Q: The target is a copper tolerance protein from Castellaniella: MPAHAPAHTPAHAQEHAQPERVIEIAMDDAMRFHPDRIPVRPGETVRLRLHNAGRLSHEFVLGKLDEILAHAQEMRAHPGMPAHHEANALTLEPGRSGELVWTFGQPGTLDFACTIPGHYEAGMRGQFLIE

The starting antibody Fv, numbered sequentially along its heavy (H:) and light (L:) chains: VH: DVQLQESGPSLVKPSQTLSLTCSVTGDSVSKDLWSWIRKFPGNRLEYMGYVSPGGFAFYNPSLKSRISITRDTSKNQYYLDLNSVTTEDTATYYCANFELSYWGQGTLVTVSA VL: DIVLTQSPATLSVTPGNSVSLSCRASQSIRNKLHWYQQKSHESPRLLIKYASELESGIPSRFRGRGRGTRFRLSINSVETEDFGMYFCQQNYLESYTFGGGTKLEIK

This is the structural model for those sequences.
Amino acid sequence: MPAHAPAHTPAHAQEHAQPERVIEIAMDDAMRFHPDRIPVRPGETVRLRLHNAGRLSHEFVLGKLDEILAHAQEMRAHPGMPAHHEANALTLEPGRSGELVWTFGQPGTLDFACTIPGHYEAGMRGQFLIE
Amino acid sequence: DVQLQESGPSLVKPSQTLSLTCSVTGDSVSKDLWSWIRKFPGNRLEYMGYVSPGGFAFYNPSLKSRISITRDTSKNQYYLDLNSVTTEDTATYYCANFELSYWGQGTLVTVSA
Amino acid sequence: DIVLTQSPATLSVTPGNSVSLSCRASQSIRNKLHWYQQKSHESPRLLIKYASELESGIPSRFRGRGRGTRFRLSINSVETEDFGMYFCQQNYLESYTFGGGTKLEIK
């Protein structure tokens, strides 16, 4: 091996781990995300840090609009559904924070919303702008 | 500490609108969630709804077509309107904070011809 | 709707004895169950929040336990000021309901 090579395999090295863009999103009892419109680039991977600043439980569900609305209908049909951490969703109790890591696809929009009953209808939604 | 006080009529005729005011001291109506609860004769409690910062209101589905909860932040007050009342709406009405840890004294509203 | 069923409807007890009151939810509400006392001509008073957290100023003879669908309020060595109505209340995910109450009365 050339003189500069490490003693272990470079496949373990962290040189392909780029600085992750961190996007912080707050949720509140005014039924808003802050920010609610977020530009991102195609192919970009970001760390989303969600914080519930309210006294109600709130949810961050990321996806296509029809999938979000289907989830909202399921929540109304079964109001006792437990809070879960999923790859595209977080349910956060008051004052709690959580993270999602997401890779954006082709140019367009990707929606997010709170699907707790009544919150989406009150305007608790937003978009990533993939541009 | 937070104090809440209900005010409004004690007698309402059937088909009219019951309108109550909750006056809040020791906290800002604009910064928290505020609730209405009622207790029927026979000791049955019913959560009626809340109003949140920004004016979103939650209503008990059993009341949804008849109830409105609103606020006036300049007066530090919030309100209950219950439309088309019947004798079955006779109850003691309470205002309270969201956690239901601070309650008003309650006001008896009788619905009678 | 999430129904809370309290039992017994009435519980007669001699002061100094201990009692346990039951609240059952029609579906899981995790720990989002709260207990209230209401004496005649008074507003409800919060005793226990989140199934087991004693509210500030409430005597330690009151204890709550449970999670999911089954909850209990225990009162060790009942005192004369403890007689009255006891209600459970839940606030799981924009559902807000009360139990029907248990009357605690002197035997």
């Amino acid at each position: 091996m050339p003189a500069h090579a490490p003693a272990h395999t470079p496949a373990h090295a962290q040189e392909h781990a780029q600085p992750e863009r961190v996007i912080e999103i707050a949720m509140d009892d005014a039924m808003r995300f802050h920010p609610d419109r977020i530009p991102v680039r195609p192919g970009e991977t970001v760390r989303l840090r969600l914080h519930n600043a309210g006294r109600l439980s709130h949810e961050f569900v990321l996806g296509k609009l029809d999938e979000i609305l289907a989830h909202a209908q399921e929540m109304r049909a079964h109001p006792g559904m437990p809070a879960h951490h999923e790859a595209n969703a977080l349910t956060l109790e008051p004052g709690r924070s959580g993270e999602l890591v997401w890779t954006f696809g082709q140019p367009g929009t990707l929606d997010f919303a709170c699907t707790i009953p009544g919150h989406y209808e009150a305007g608790m939604r937003g978009q990533f702008l993939i541009e | 500490d937070v104090q809440l006080q209900e005010s409004g009529p004690s007698l309402v005729k059937p088909s009219q609108t019951l309108s109550l005011t909750c006056s809040v001291t020791g906290d800002s109506v604009s910064k928290d969630l505020w609730s209405w609860i009622r207790k029927f004769p026979g000791n049955r409690l019913e959560y009626m709804g809340y109003v949140s910062p920004g004016g979103f209101a939650f209503y008990n589905p059993s009341l949804k077509s008849r109830i409105s909860i609103t606020r006036d932040t300049s007066k530090n007050q919030y309100y209950l309107d219950l439309n088309s009342v019947t004798t079955e709406d006779t109850a003691t009405y309470y205002c309270a904070n969201f956690e239901l840890s601070y309650w008003g004294q309650g006001t008896l509203v009788t619905v009678s011809a | 709707d999430i129904v809370l069923t309290q039992s017994p409807a009435t519980l007669s007890v001699t002061p100094g004895n201990s009692v346990s009151l039951s609240c059952r939810a029609s579906q899981s509400i995790r720990n989002k169950l709260h207990w209230y006392q209401q004496k005649s001509h008074e507003s409800p008073r919060l005793l226990i929040k989140y199934a087991s957290e004693l509210e500030s100023g409430i005597p330690s003879r009151f204890r709550g336990r449970g999670r999911g669908t089954r909850f209990r309020l225990s009162i060790n060595s009942v005192e004369t000021e403890d007689f009255g109505m006891y209600f459970c209340q839940q606030n799981y995910l924009e559902s807000y309901t009360f139990g029907g109450g248990t009357k605690l009365e002197i035997k």

A: Every structure and binding effect here is computed rather than measured.

Q: L:L93->S replaces a CDR-L3 leucine that grazes target S57, M75, P79, I116 and P117. Which is predicted to bind more tightly, the variant or the starting design?

A: Neither; they look equivalent. Serine makes no lasting contact, and elsewhere H:F56, L:K32 and L:E94 each lose an interaction. The contacts don't explain the even result. The leucine stays.

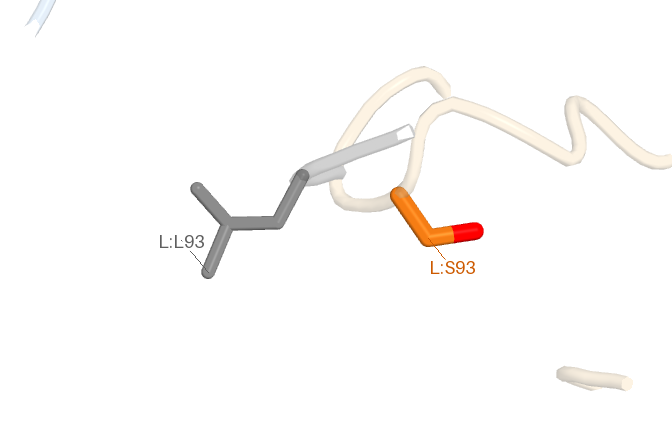
L:L93->S, old binder overlaid on the new pose, with old side chains gray, new ones orange and target residues blue in close-ups, though none is near enough here. The close-ups each come from a single predicted structure, whose polar contacts are dashed; the text follows the consensus of the predictions, so the two can differ.

Q: H:S52, in CDR-H2, hydrogen-bonds to the backbone of target D29. Any binding benefit from H:S52->L?

A: None; it's a large predicted liability, and the variant has no reliable placement on the target. Leucine cannot make that bond and may be too bulky so near the target's backbone.

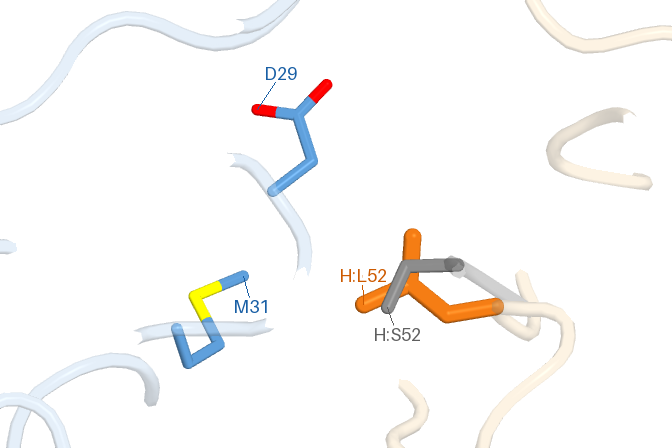
H:S52->L beside target D29 and M31.

Q: L:K32, in CDR-L1, forms a salt bridge with target E93. Good or bad for binding: L:K32->S?

A: Very bad, as modelled, with the binding mode left uncertain. Serine lacks both the reach and the positive charge that probably let lysine hold this glutamate.

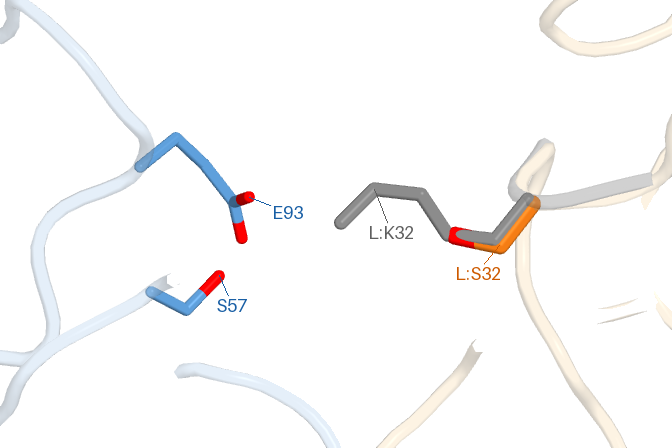
L:K32->S, overlaid on the earlier pose, with target S57 and E93.

Q: H:E99, in CDR-H3, pairs its charge with target R55. Does H:E99->W improve binding, or is it a liability?

A: It's a predicted liability, and no dependable complex emerges. Tryptophan can stack against arginine, but here that seems a poor substitute for a salt bridge.

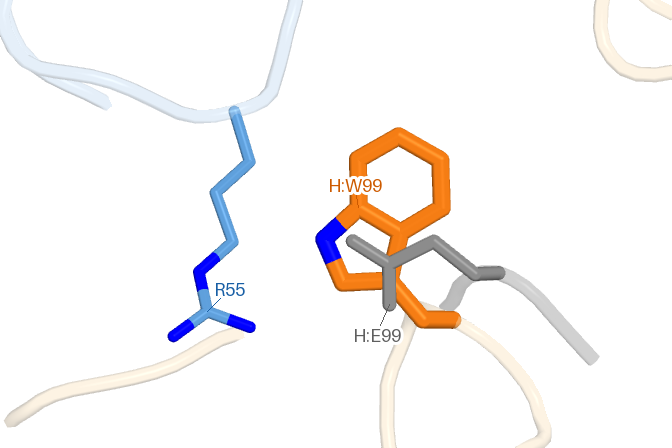
H:E99->W near target R55.

Q: L:R30, in CDR-L1, brushes target A83. L:E94, in CDR-L3, lies against target I116 and H119 and hydrogen-bonds to the histidine. Give me a call on L:R30->P with L:E94->R: keep, cut, or indifferent?

A: Cut; predicted binding worsens and the pose is unclear. Arginine reverses the charge beside H119, while proline may strain its loop. Either could be responsible.

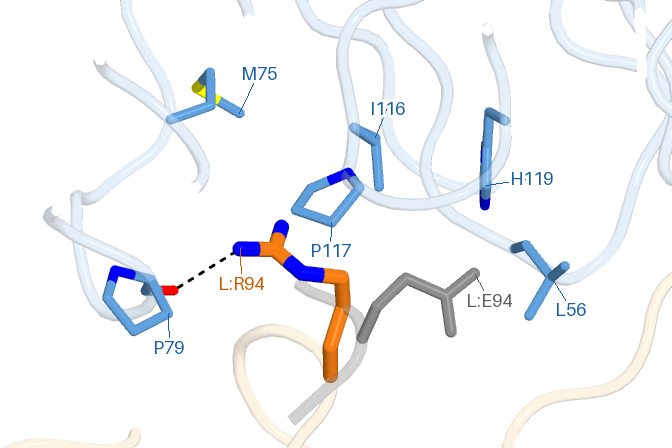
L:E94->R among target L56, M75, P79, I116, P117 and H119.

Q: H:F56, in CDR-H2, rests on target M31, G118 and A122. Compare H:F56->M plus H:E99->W, which removes the bridge to target R55, with the working design: which is predicted to bind more tightly?

A: The working design, by far; the variant finds no convincing pose. The drop exceeds that of H:E99->W alone, suggesting that flexible methionine covers this nonpolar patch less well than a flat ring.

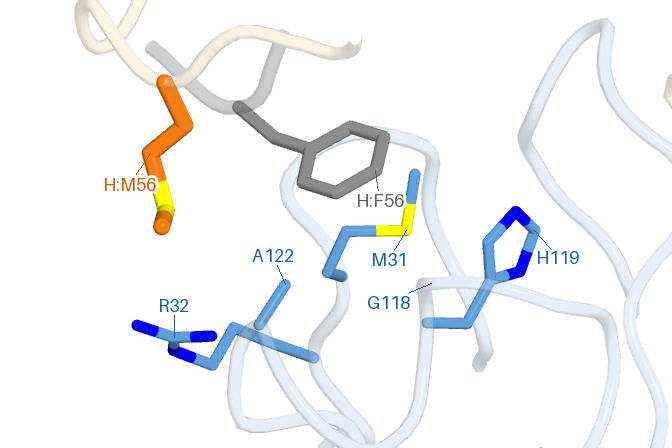
H:F56->M, overlaid on the earlier pose, with target M31, R32, G118, H119 and A122.

Q: H:D32, in CDR-H1, also forms a salt bridge with target R55, and H:S52 bonds to the target's backbone at D29. Any binding benefit from H:D32->E with H:S52->A?

A: Yes, a predicted benefit, and both mutations enter the working design. Glutamate keeps the bridge, perhaps with easier reach, while alanine only skims D29. Neither can be credited separately, but the serine's hydrogen bond looks dispensable, so leucine's trouble was probably its size.

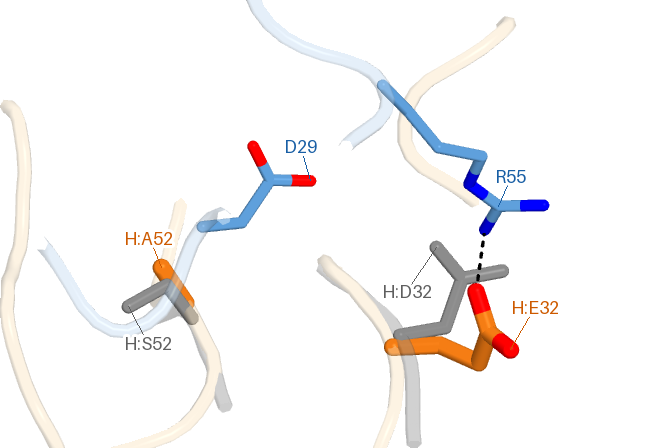
H:D32->E and H:S52->A with target D29 and R55.

Q: H:F98, in CDR-H3, sits against target R55 and L56. Good or bad for binding: H:F98->E?

A: Bad, by prediction. Glutamate still meets L56, but loses the R55 contact and forms no salt bridge. A charge beside leucine, crowded by the binder's acids H:E32 and H:E99, is likely unfavorable.

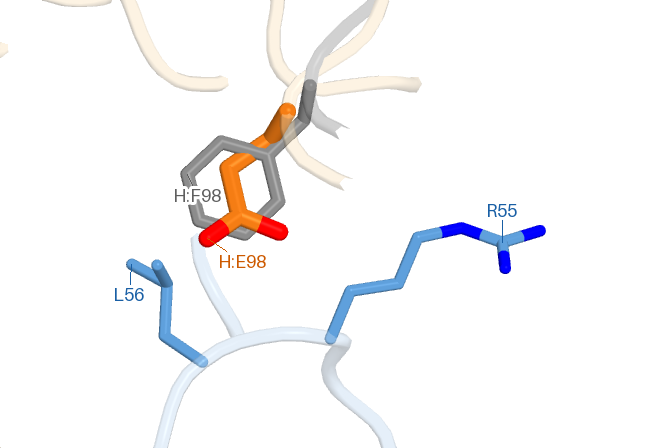
H:F98->E with target R55 and L56.

Q: Does H:F98->I, replacing that same ring against target R55 and L56, improve binding, or is it a liability?

A: It improves predicted binding and is carried forward. Isoleucine retains both contacts, and H:E32 now nestles against R55, although L:Y92 loses its packing with target G80. The site seems to want a nonpolar side chain, and a smaller one may let its neighbors settle closer.

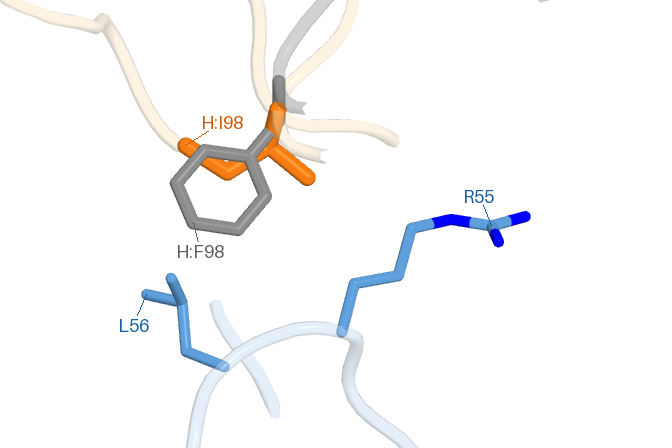
H:F98->I with target R55 and L56.

Q: H:F56 covers target M31, G118 and A122, while L:K32 now hydrogen-bonds to target S57 besides bridging to E93. Your call on H:F56->L with L:K32->Y: keep, cut, or indifferent?

A: Cut; modelled binding worsens sharply, with no trustworthy pose. Tyrosine, like serine earlier, removes the charge facing E93, which might suffice. Leucine's share is unknown.

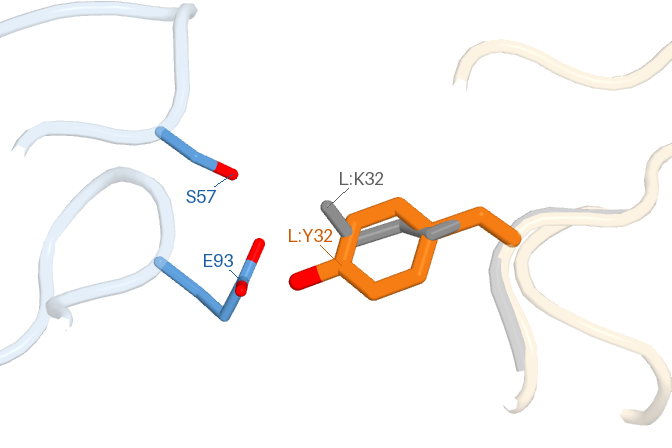
L:K32->Y, overlaid on the earlier pose, with target S57 and E93.

Q: H:Y50, in CDR-H2, leans on target L56, and H:F56 on target M31, G118 and A122. Which is predicted to bind more tightly, the H:Y50->D plus H:F56->I variant or the working design?

A: The working design, by a wide margin; the variant's position is unresolved. Two aromatic rings leave nonpolar surfaces at once, and this pairing cannot separate their effects.

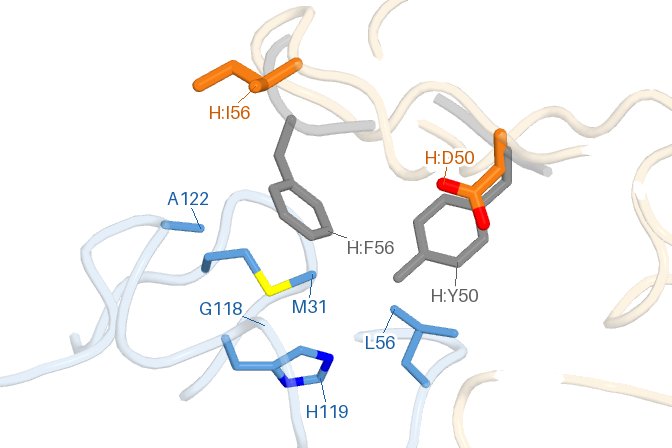
H:F56->I and H:Y50->D, overlaid on the earlier pose, with target M31, L56, G118, H119 and A122.

Q: L:E94 lies against target I116 and H119. Any binding benefit from L:E94->F?

A: None; it's a major predicted liability, leaving no credible pose. Phenylalanine may be too bulky, and it cannot hydrogen-bond to histidine as glutamate does in the starting design. That fits the arginine variant too, if this spot prefers an acid.

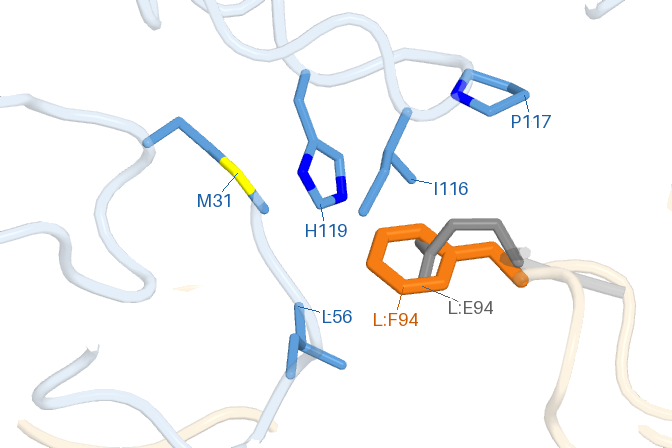
L:E94->F, overlaid on the earlier pose, with target M31, L56, I116, P117 and H119.

Q: H:L33, in CDR-H1, contacts target D29 and L56, while L:R30 brushes target P82 and A83. Good or bad for binding: H:L33->G with L:R30->Q?

A: Very bad in the prediction, and the fit is uncertain. Glycine removes a whole nonpolar side chain and may loosen its loop. That makes it the likelier cause, though the two mutations are not separated.

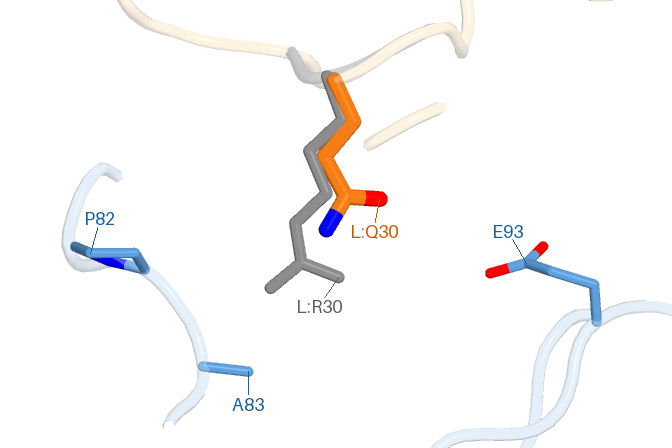
L:R30->Q, overlaid on the earlier pose, with target P82, A83 and E93.

Q: Does H:Y50->D alone, replacing the ring against target L56, improve binding, or is it a liability?

A: It's a severe predicted liability, with no well-defined complex. A short, charged side chain probably cannot cover leucine as tyrosine does. This mutation could account for the earlier drop with H:F56->I, whose own effect remains unknown.

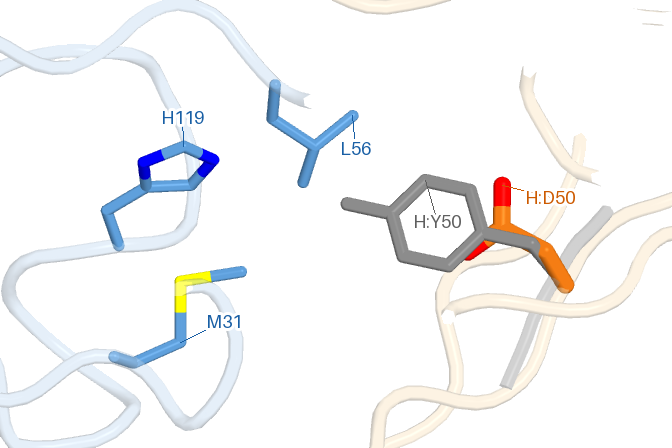
H:Y50->D, overlaid on the earlier pose, with target M31, L56 and H119.

Q: L:R30 makes only glancing contact with target P82 and A83. Give me a call on L:R30->S: keep, cut, or indifferent?

A: Keep; predicted binding improves. Serine has no persistent target contact, but L:Y92 regains its packing with target G80 and a hydrogen bond to that backbone, and L:L93 settles against target P79. Shedding a long side chain may let CDR-L3 approach this target loop. Losing arginine is therefore unlikely to explain the proline and glutamine variants by itself.

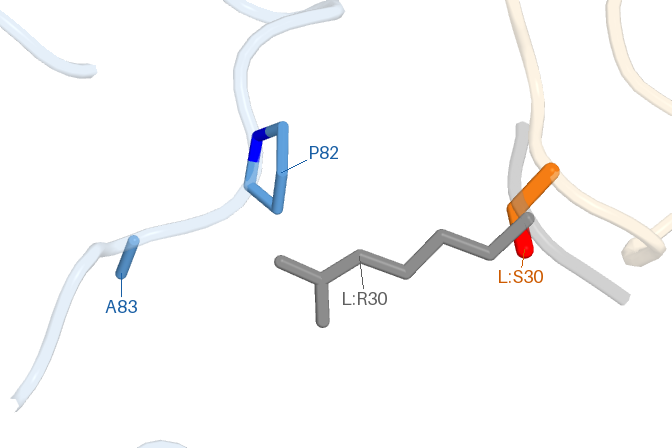
L:R30->S near target P82 and A83.

Q: Which design comes out best overall?

A: The one carrying H:D32->E, H:S52->A, H:F98->I and L:R30->S. It is predicted to bind far better than the start, with a confidently modelled interface.

Its sequence is: VH: DVQLQESGPSLVKPSQTLSLTCSVTGDSVSKELWSWIRKFPGNRLEYMGYVAPGGFAFYNPSLKSRISITRDTSKNQYYLDLNSVTTEDTATYYCANIELSYWGQGTLVTVSA VL: DIVLTQSPATLSVTPGNSVSLSCRASQSISNKLHWYQQKSHESPRLLIKYASELESGIPSRFRGRGRGTRFRLSINSVETEDFGMYFCQQNYLESYTFGGGTKLEIK

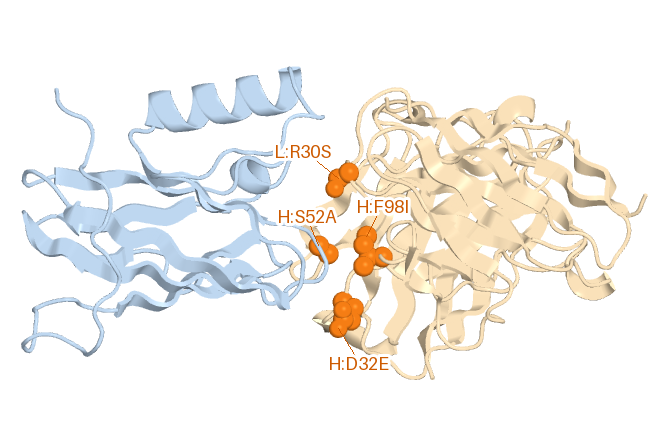
The whole final complex, with the target pale blue, the binder pale orange and side chains that differ from the start as orange spheres.

Q: What does this target want from a binder?

A: The predictions favor a nonpolar center flanked by matched charges. Target L56 is covered by H:L33, H:Y50 and H:I98, with isoleucine preferred to phenylalanine at H:98. Target R55 takes two acids, H:E32 and H:E99; target E93 takes the positive charge of L:K32; and target H119 pairs with L:E94. The ring of H:F56 looks worth keeping over target M31, G118 and A122, though it is never changed alone.

Small residues suit H:52, beside target D29, and L:30, where one may help L:Y92 and L:L93 reach target G80 and P79. The predictions disfavor bulk at H:52, acids at H:50 or H:98, and giving up the charges at H:99, L:32 or L:94.